# Shaping a minibinder against the mono-oxygenase ydhR

The target was the mono-oxygenase ydhR from Alphaproteobacteria.

Target sequence: MIIALVQIPRSPKPPAEAAIKGGLASAPIYREVKGLISKHYLNGEAGGGGVYMFDTAENAQAWFNDEWPAWMESRFGTRPTLTIYDCHVVVDNVAGEVRVDGEPAELPA

Starting binder sequence: MSKRERDFEEVLEEVKRILREKGEEVPEEEIKEFVEFFIDLKHRGQLEKPKPEVVVEVLLATREGGLSLSDLH

Here is the predicted structure of the unmutated complex.
């Protein structure tokens, strides 16, 4: 599993209602992205962005390809940061499980 | 005409039609910006062209809430 952390400087921070509305309106796009397991929309004082979980590095790079940073800079006048992490272990207290690379795992005794 | 250009023109015309039906007055350059944004997203992911209704919904939400296109990333 892969985490792609996107951070986009911007100010001011939009109110929660606007952020929710924008996230819900755009969500149908992200539901179609190949290999995207989840996206958490971020709304902070330092900026916006997203935490994207992908199944593979290949699918993460297909979405955040080599052209993406230049495209963002050319359109918005700011350069986002993109940081890629391997994500092997997930604790999911809503589902009540720990997963290793997407599969439920038994905890050591 | 490329697939990208055909998709852009088709979606642009439908978005303009839907906005007219809703009685929304949006500058054409702003409409093109949103359509181009969604076309770019879909082509990066090798996805089907965007549904015009989704483009309209996001455009109107950003105008109402003071969001920018960058906030959708």
């Amino acid at each position: 599993m892969i985490i792609a952390l996107v951070q986009i400087p911007r100010s001011p921070k939009p109110p929660a209602e606007a952020a929710i509305k924008g996230g819900l309106a755009s969500a149908p796009i992200y539901r179609e992205v190949k290999g995207l397991i989840s996206k958490h929309y971020l709304n902070g004082e330092a900026g916006g962005g997203g935490v994207y979980m992908f199944d593979t590095a290949e699918n993460a790079q297909a979405w955040f390809n080599d052209e993406w940073p230049a495209w963002m800079e050319s359109r918005f006048g700011t350069r986002p940061t993109l940081t890629i992490y391997d994500c092997h272990v997930v604790v999911d207290n809503v589902a009540g499980e720990v997963r290793v690379d997407g599969e439920p795992a038994e905890l050591p005794a | 005409m490329s697939k990208r250009e055909r998709d852009f023109e088709e979606v642009l015309e439908e978005v303009k039609r839907i906005l007219r039906e809703k009685g929304e007055e949006v500058p054409e350059e702003e409409i093109k910006e949103f359509v181009e944004f969604f076309i770019d997203l879909k082509h990066r992911g090798q996805l089907e062209k965007p549904k015009p209704e989704v483009v309209v919904e996001v455009l109107l939400a950003t105008r109402e809430g003071g969001l920018s296109l960058s906030d959708l990333h």

Every structure and outcome here reflects how a predictive model saw the interface, and none was measured in a laboratory.

## Helices 2 and 3 and the neighbouring loops

Round 1 made the mutation A61L in the binder's helix 3, and the variant scored about level with the starting design, which remained the baseline. Leucine offered more hydrophobic surface than alanine, but neither design could be placed reliably on the target, so there were no contacts to compare.

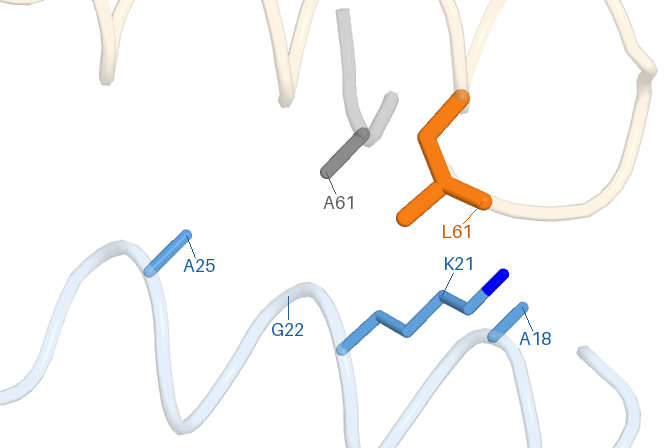
A61L is shown with the old side chain in gray, the new one in orange, and target residues Ala18, Lys21, Gly22 and Ala25 in blue. In every panel, a dashed line is a polar contact in that particular model; the text goes by what most predictions agree on, which may be fewer bonds.

In round 2, L41M in helix 2 left the score essentially unchanged. The baseline gave no dependable position for Leu41, whereas Met41 lay against the target's Ile29, Tyr30 and Trp63. A flexible, nonpolar side chain is a reasonable match for such a patch, but it brought no clear gain here and was not kept.

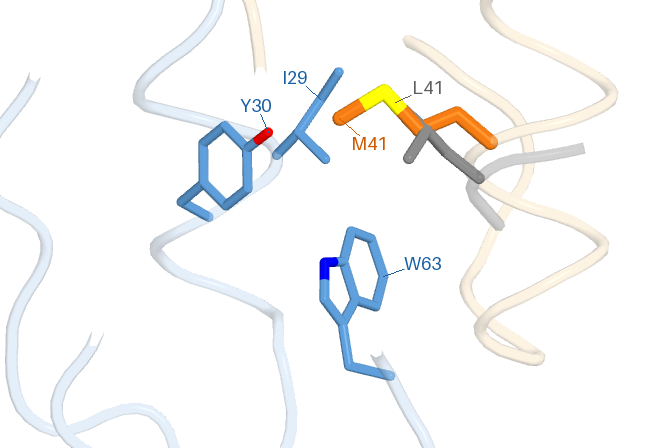
L41M is shown with target residues Ile29, Tyr30 and Trp63.

Round 3 introduced G45V in the loop after helix 2 and was inferior by the score. Neither design had a trustworthy binding arrangement, so contacts could not explain the decline. Glycine can adopt backbone angles that are difficult for a β-branched residue, and the turn may have needed that freedom. Gly45 stayed.

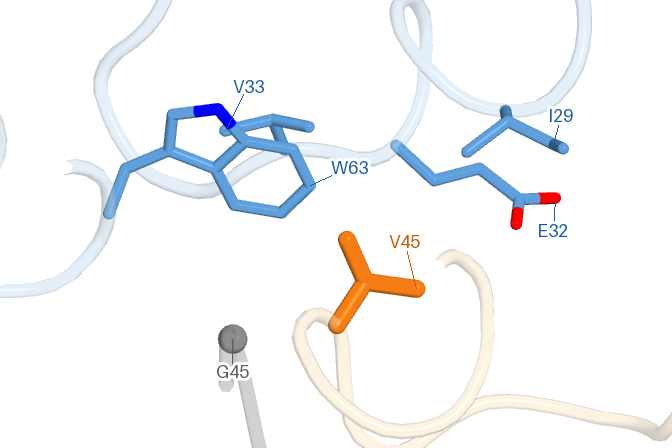
G45V appears beside target residues Ile29, Glu32, Val33 and Trp63.

G45I+E64D+L67Q, in round 4, was also inferior and was set aside. It put isoleucine in the same turn, shortened an acidic side chain in helix 3 and made a residue in the C-terminal loop polar. The binder's placement stayed uncertain. Another β-branched residue at position 45 fitted the previous inference, although any of the mutations could have been responsible.

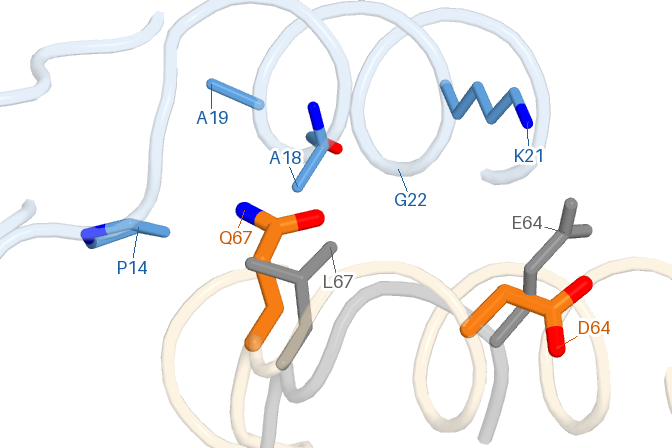
L67Q and E64D are shown with target residues Pro14, Ala18, Ala19, Lys21 and Gly22.

Round 5 tested E36H in helix 2, which roughly tied with the baseline and was not adopted. Exchanging a carboxylate for a mostly neutral imidazole left the complex as poorly defined as before.

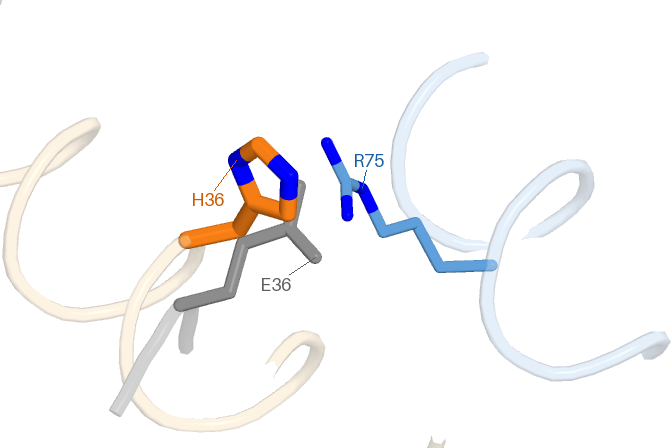
E36H is shown near the target's Arg75.

Round 6 combined R44P+P50A+A61L, again with little change in the score. Proline entered the end of helix 2 and left the following loop, while helix 3 gained a leucine. No reliable docking emerged to show whether these changes were each neutral or offset one another. The starting design remained the baseline.

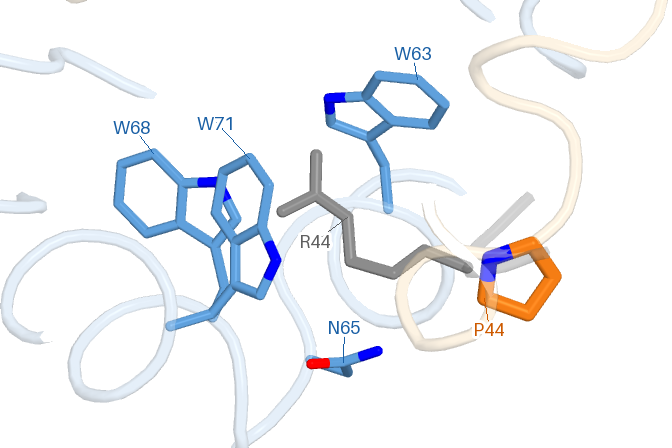
R44P appears with target residues Trp63, Asn65, Trp68 and Trp71.

## The C-terminal tail and the helical face

In round 7, H73I at the binder's C-terminus was superior by the score. Where the His73 design had no settled placement, Ile73 rested against the target's Trp68 and Met72, and its backbone formed a hydrogen bond to target Tyr52. In this sequence, a nonpolar end may have helped the tail settle among aromatic and sulfur-containing side chains. The variant became the baseline.

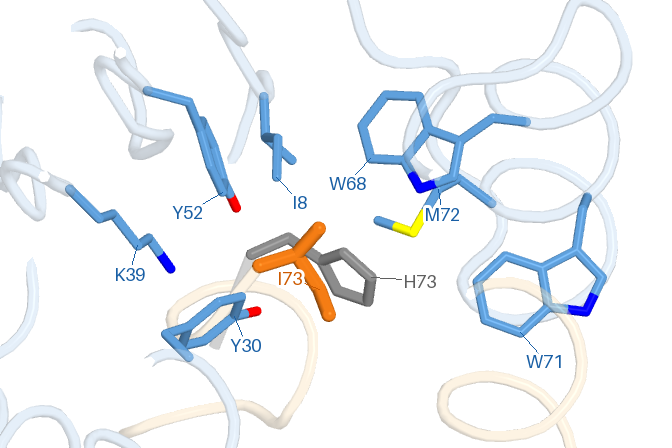
H73I is shown among target residues Ile8, Tyr30, Lys39, Tyr52, Trp68, Trp71 and Met72.

Round 8 applied L41M to this new baseline and proved superior, so it was carried forward. Leu41 had touched the target's Trp63, and Met41 reached both Trp63 and Trp71. The longer, unbranched chain and its polarizable sulfur probably fitted these indole rings better. The adjoining binder loop also adjusted: Gln46 gained packing against target Trp63 and a hydrogen bond to its backbone, while Leu47 lost contact with target Glu32, Val33 and Trp63. A mutation that had been neutral in round 2 thus helped in a different background.

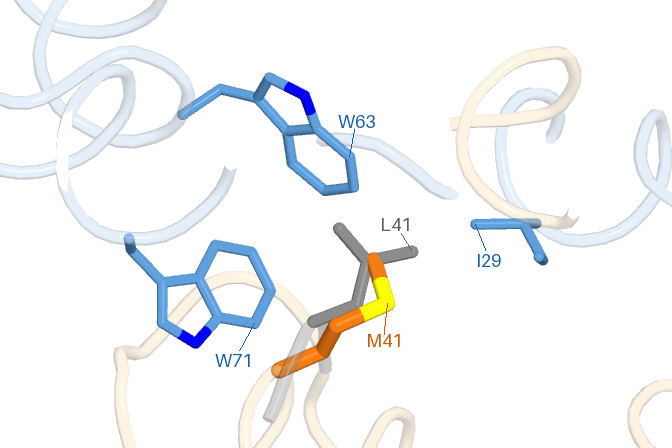
L41M is shown with target residues Ile29, Trp63 and Trp71.

A61L returned in round 9 and was inferior by the score. Ala61 had only grazed the target's Lys21, Gly22 and Ala25, whereas Leu61 pressed against Lys21. Binder Asp40 gained a hydrogen bond to target Trp71, Met41 reached target Tyr30, and Lys42 replaced Lys51 as the binder's salt-bridge partner for target Glu32. However, binder Gln46 lost its hold on target Trp63. The larger side chain may have been hard to accommodate in this arrangement without disturbing distant contacts. The baseline kept Ala61.

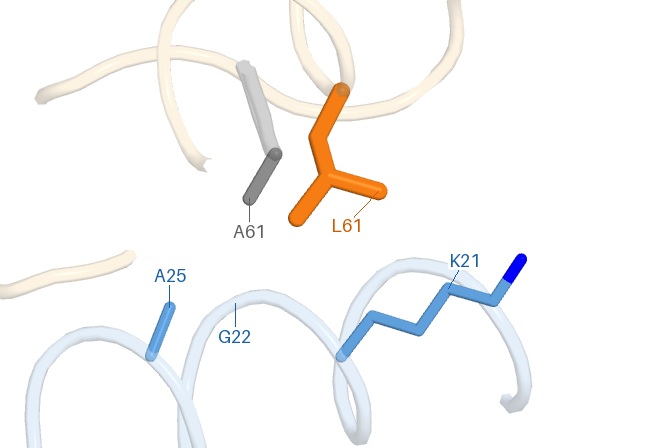
A61L appears opposite target residues Lys21, Gly22 and Ala25.

Round 10 brought together P50A+A61L+I73H, and the result was far superior by the score. The binder shifted on the target. In place of alanine's glancing contacts, Leu61 now lay against the target's Ala25 and Pro28, a compact nonpolar surface suited to leucine. The backbone of Ile73 had been hydrogen-bonded to target Tyr30 and Tyr52; the restored His73 nestled against target Ile8 and Phe76, with its backbone bonded to target Lys39. Neither proline nor alanine at binder position 50 made a lasting contact.

Elsewhere, binder Met41 gained target Ile29, Arg44 formed a salt bridge with target Glu67, and Leu47 regained target Glu32. The binder's Phe37, Val54 and Glu57 parted from the target's Phe76, Ile29 and Ala25, respectively. Removing the proline may have let the helices settle where leucine fitted, but no single mutation could be credited. Indeed, A61L alone had just been harmful, and I73H undid an earlier gain. All three entered the baseline.

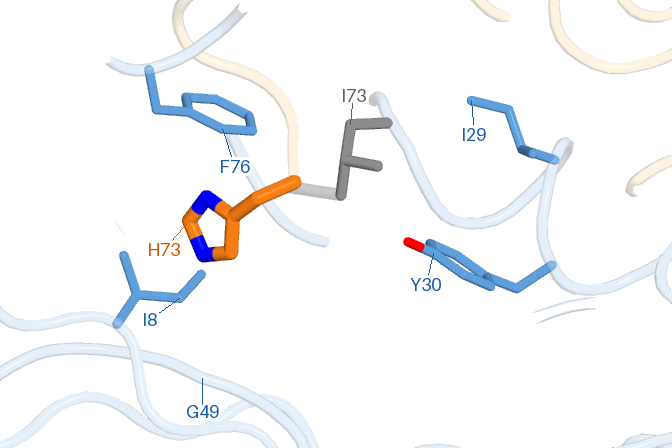
I73H is shown among target residues Ile8, Ile29, Tyr30, Gly49 and Phe76.

## The loops and the rim of the interface

Round 11 placed S68K in the C-terminal loop, giving a superior design that became the baseline. Neither Ser68 nor Lys68 touched the target consistently, so the contacts did not explain the gain. An indirect effect on charge or loop shape was possible.

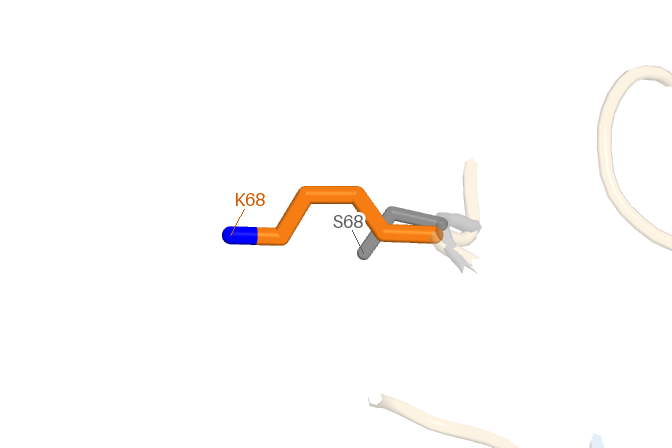
S68K is shown with no target residue close enough to be drawn.

With E48Y+E57Y+L67R, round 12 was far inferior by the score and was discarded. In the baseline, binder Glu48 formed a salt bridge from its loop to target Lys34, Glu57 in helix 3 leaned on target Pro28, and Leu67 in the tail brushed target Lys21, Gly22 and Ala25. The variant could no longer be docked with confidence. Tyrosine could not supply the charge of Glu48, and arginine may have been unwelcome near target Lys21, but the individual effects were not separated.

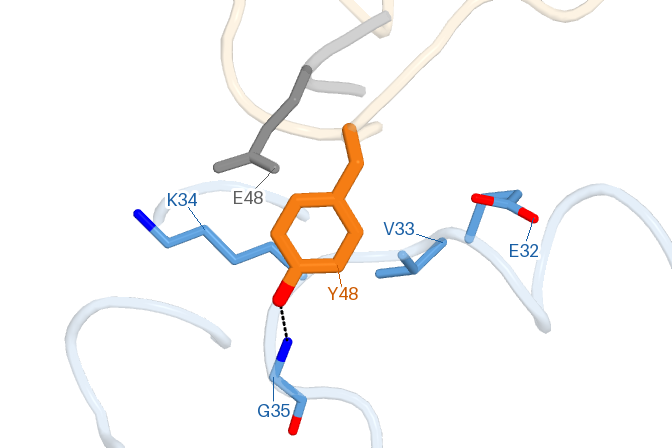
E48Y appears beside target residues Glu32, Val33, Lys34 and Gly35.

G65A, at the end of helix 3, scored on a par with the baseline in round 13. The added methyl group turned a faint contact with the target's Lys21 into definite packing. This small addition at the rim apparently mattered little, and Gly65 was retained.

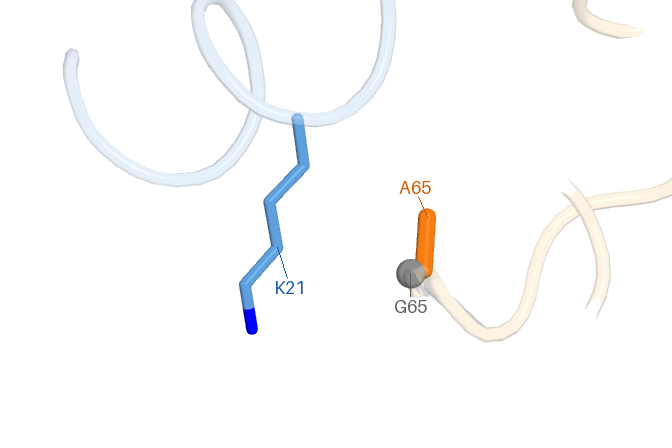
G65A is shown next to the target's Lys21.

## The hydrophobic centre and its borders

Round 14 tested F38A+M41L+E48W, which was far inferior to the baseline. In helix 2, Phe38 had covered the target's Ile29, but Ala38 made no persistent contact. Leu41 kept target Trp71 while losing methionine's reach to Ile29 and Trp63. In the binder's loop, Trp48 lay against target Ile29 and Glu32, at the cost of the salt bridge to Lys34.

Binder Arg44 also lost its pairing with target Glu67, and both Leu47 and Val54 left target Glu32, although Leu47 picked up target Ala62. The new bulk in the loop seemingly could not compensate for thinner central packing and lost charge pairs. None of the mutations was kept.

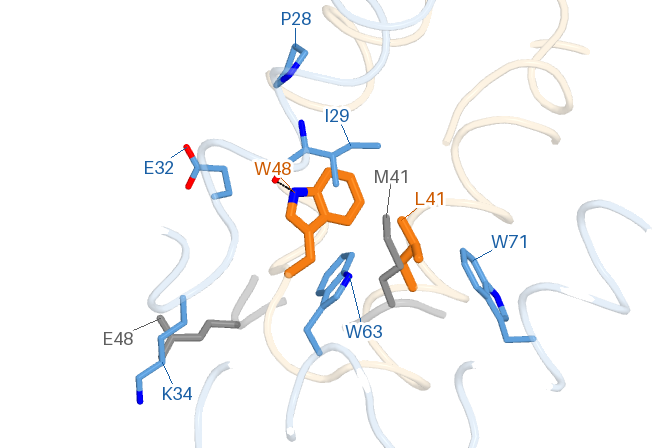
M41L and E48W are shown with target residues Pro28, Ile29, Glu32, Lys34, Trp63 and Trp71.

In round 15, V58S in helix 3 was far inferior by the score. Val58 had fitted against the target's Pro28 and Ile29. Ser58 instead formed a hydrogen bond to the backbone of target Ala25, and binder Phe37 lost its contact with target Ile29. A hydroxyl must give up water to enter an interface, so the new bond was probably a poor exchange for nonpolar packing. Val58 stayed.

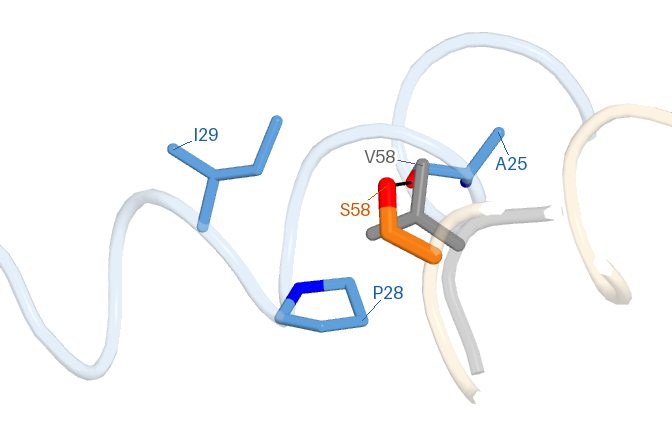
V58S appears with target residues Ala25, Pro28 and Ile29.

Round 16 introduced L47T+G65E+L67F and also came out far inferior. Binder Leu47 had rested on the target's Glu32 and Val33, whereas Thr47 formed a hydrogen bond to the Glu32 backbone. Where Gly65 and Leu67 had only skimmed the surface, Glu65 packed and formed a salt bridge with target Lys21, and Phe67 covered target Lys21, Gly22 and Ala25.

Binder Gln46 exchanged its hydrogen bond to the backbone of target Trp63 for bonds to the backbones of Lys34 and Ala62. The target's Arg75 gained a bond to the backbone of binder Ser70 but lost contact with binder Phe37. The added contacts may have come at the expense of a well-seated loop around position 47, although the cause was not isolated. The baseline was unchanged.

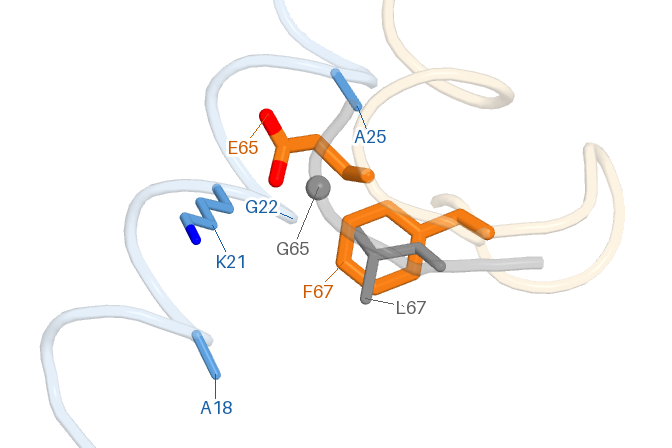
L67F and G65E are shown with target residues Ala18, Lys21, Gly22 and Ala25.

F37I+L59I+L69V made round 17 inferior by the score. From helix 2, Phe37 had spanned the target's Ile29, Trp71 and Arg75, but Ile37 scarcely reached Trp71 and Arg75. In the tail, Val69 lacked the backbone hydrogen bond that Leu69 had made to target Arg75 and only brushed target Phe76. Position 59 in helix 3 had no stable contact in either form.

The binder's Glu36 and Asp40 gained salt bridges to target Arg75, but binder Arg4 brought a like charge close to it, and Glu48 lost target Lys34. Removal of the broad aromatic ring was one plausible cause among several, and the variant was dropped.

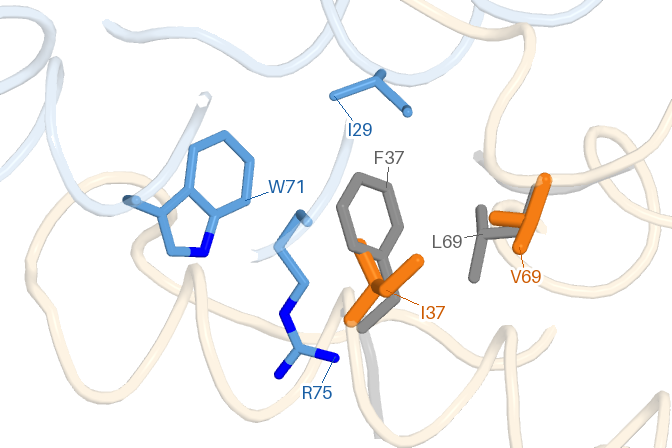
F37I and L69V appear with target residues Ile29, Trp71 and Arg75.

Round 18 made the mutation F38Y, which was far inferior and was not retained. Unlike Phe38, Tyr38 did not stay in contact with the target's Ile29. Binder Val54 moved from target Glu32 to Ile29, and the salt bridge from binder Glu48 to target Lys34 disappeared. Since only a hydroxyl had been added, the site probably lacked either the room or a polar partner for it. Alanine had lost the same contact in round 14, suggesting a need for a closely fitted nonpolar group.

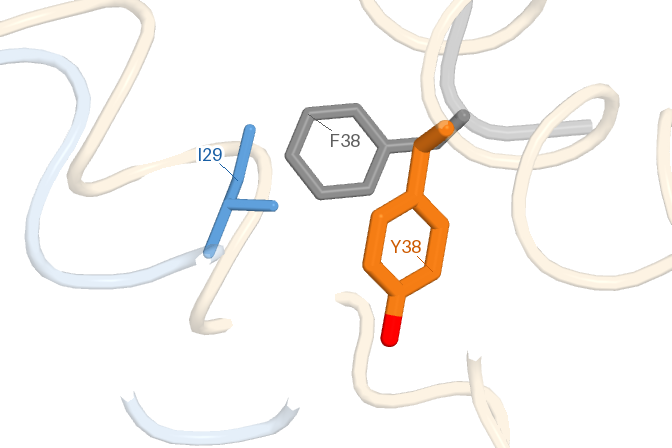
F38Y is shown beside the target's Ile29.

In round 19, E64A+G65A+K68S was about equal to the baseline by the score and was not adopted. Ala65 again made firmer contact than glycine with the target's Lys21, and binder Leu72 gained packing on target Ser26. Binder positions 64 and 68 had no regular target partner before or after. Either the alanines offset the loss of Lys68 or its benefit depended on context; the contacts did not settle which.

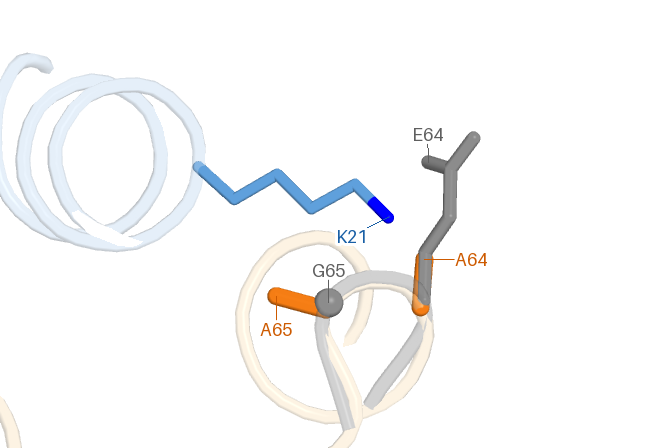
G65A and E64A are shown with the target's Lys21.

## The interface as a whole

The best design was the baseline established in round 11, which differed from the start by L41M+P50A+A61L+S68K. It was far superior to the start by the score, and its interface was predicted with confidence.

Final binder sequence: MSKRERDFEEVLEEVKRILREKGEEVPEEEIKEFVEFFIDMKHRGQLEKAKPEVVVEVLLLTREGGLKLSDLH

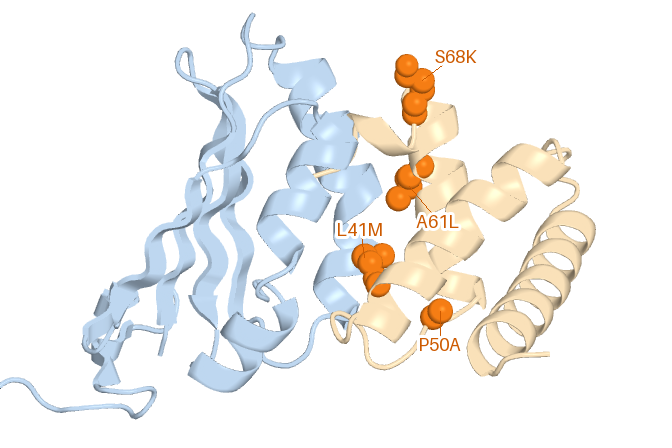
The whole final complex is shown with the target in pale blue, the binder in pale orange, and the side chains that differ from the start as orange spheres.

The predictions favoured a closely fitted nonpolar face over the target's Ala25, Pro28, Ile29, Trp63 and Trp71. On the binder, this meant phenylalanines at positions 37 and 38, a flexible methionine at 41 and a compact hydrophobic valine at 58. Leucine at 61 was favoured only when it arrived with Ala50 and His73.

Around this centre, the preferred design paired binder Arg44, Glu48 and Lys51 with the opposite charges of target Glu67, Lys34 and Glu32, respectively. Binder Gln46 supplied a hydrogen bond to the backbone of target Trp63, and Leu47 gave nonpolar cover to target Glu32 and Val33. The binder's tail was held through its backbone, with Leu69 and Leu72 bonded to target Arg75 and His73 to target Tyr30 and Lys39, while His73 also packed against target Ile8 and Phe76.

The predictions most clearly disfavoured the hydroxyl-bearing replacements at binder positions 38 and 58 and, in the starting background, β-branching at 45. Combined mutations also argued, less directly, against shrinking Phe37 or Phe38, making Leu47 polar or replacing the charge of Glu48 with an aromatic ring. Extra contacts near the target's Lys21 brought no predicted advantage, and new hydrogen bonds or salt bridges did not make up for lost packing at the hydrophobic centre.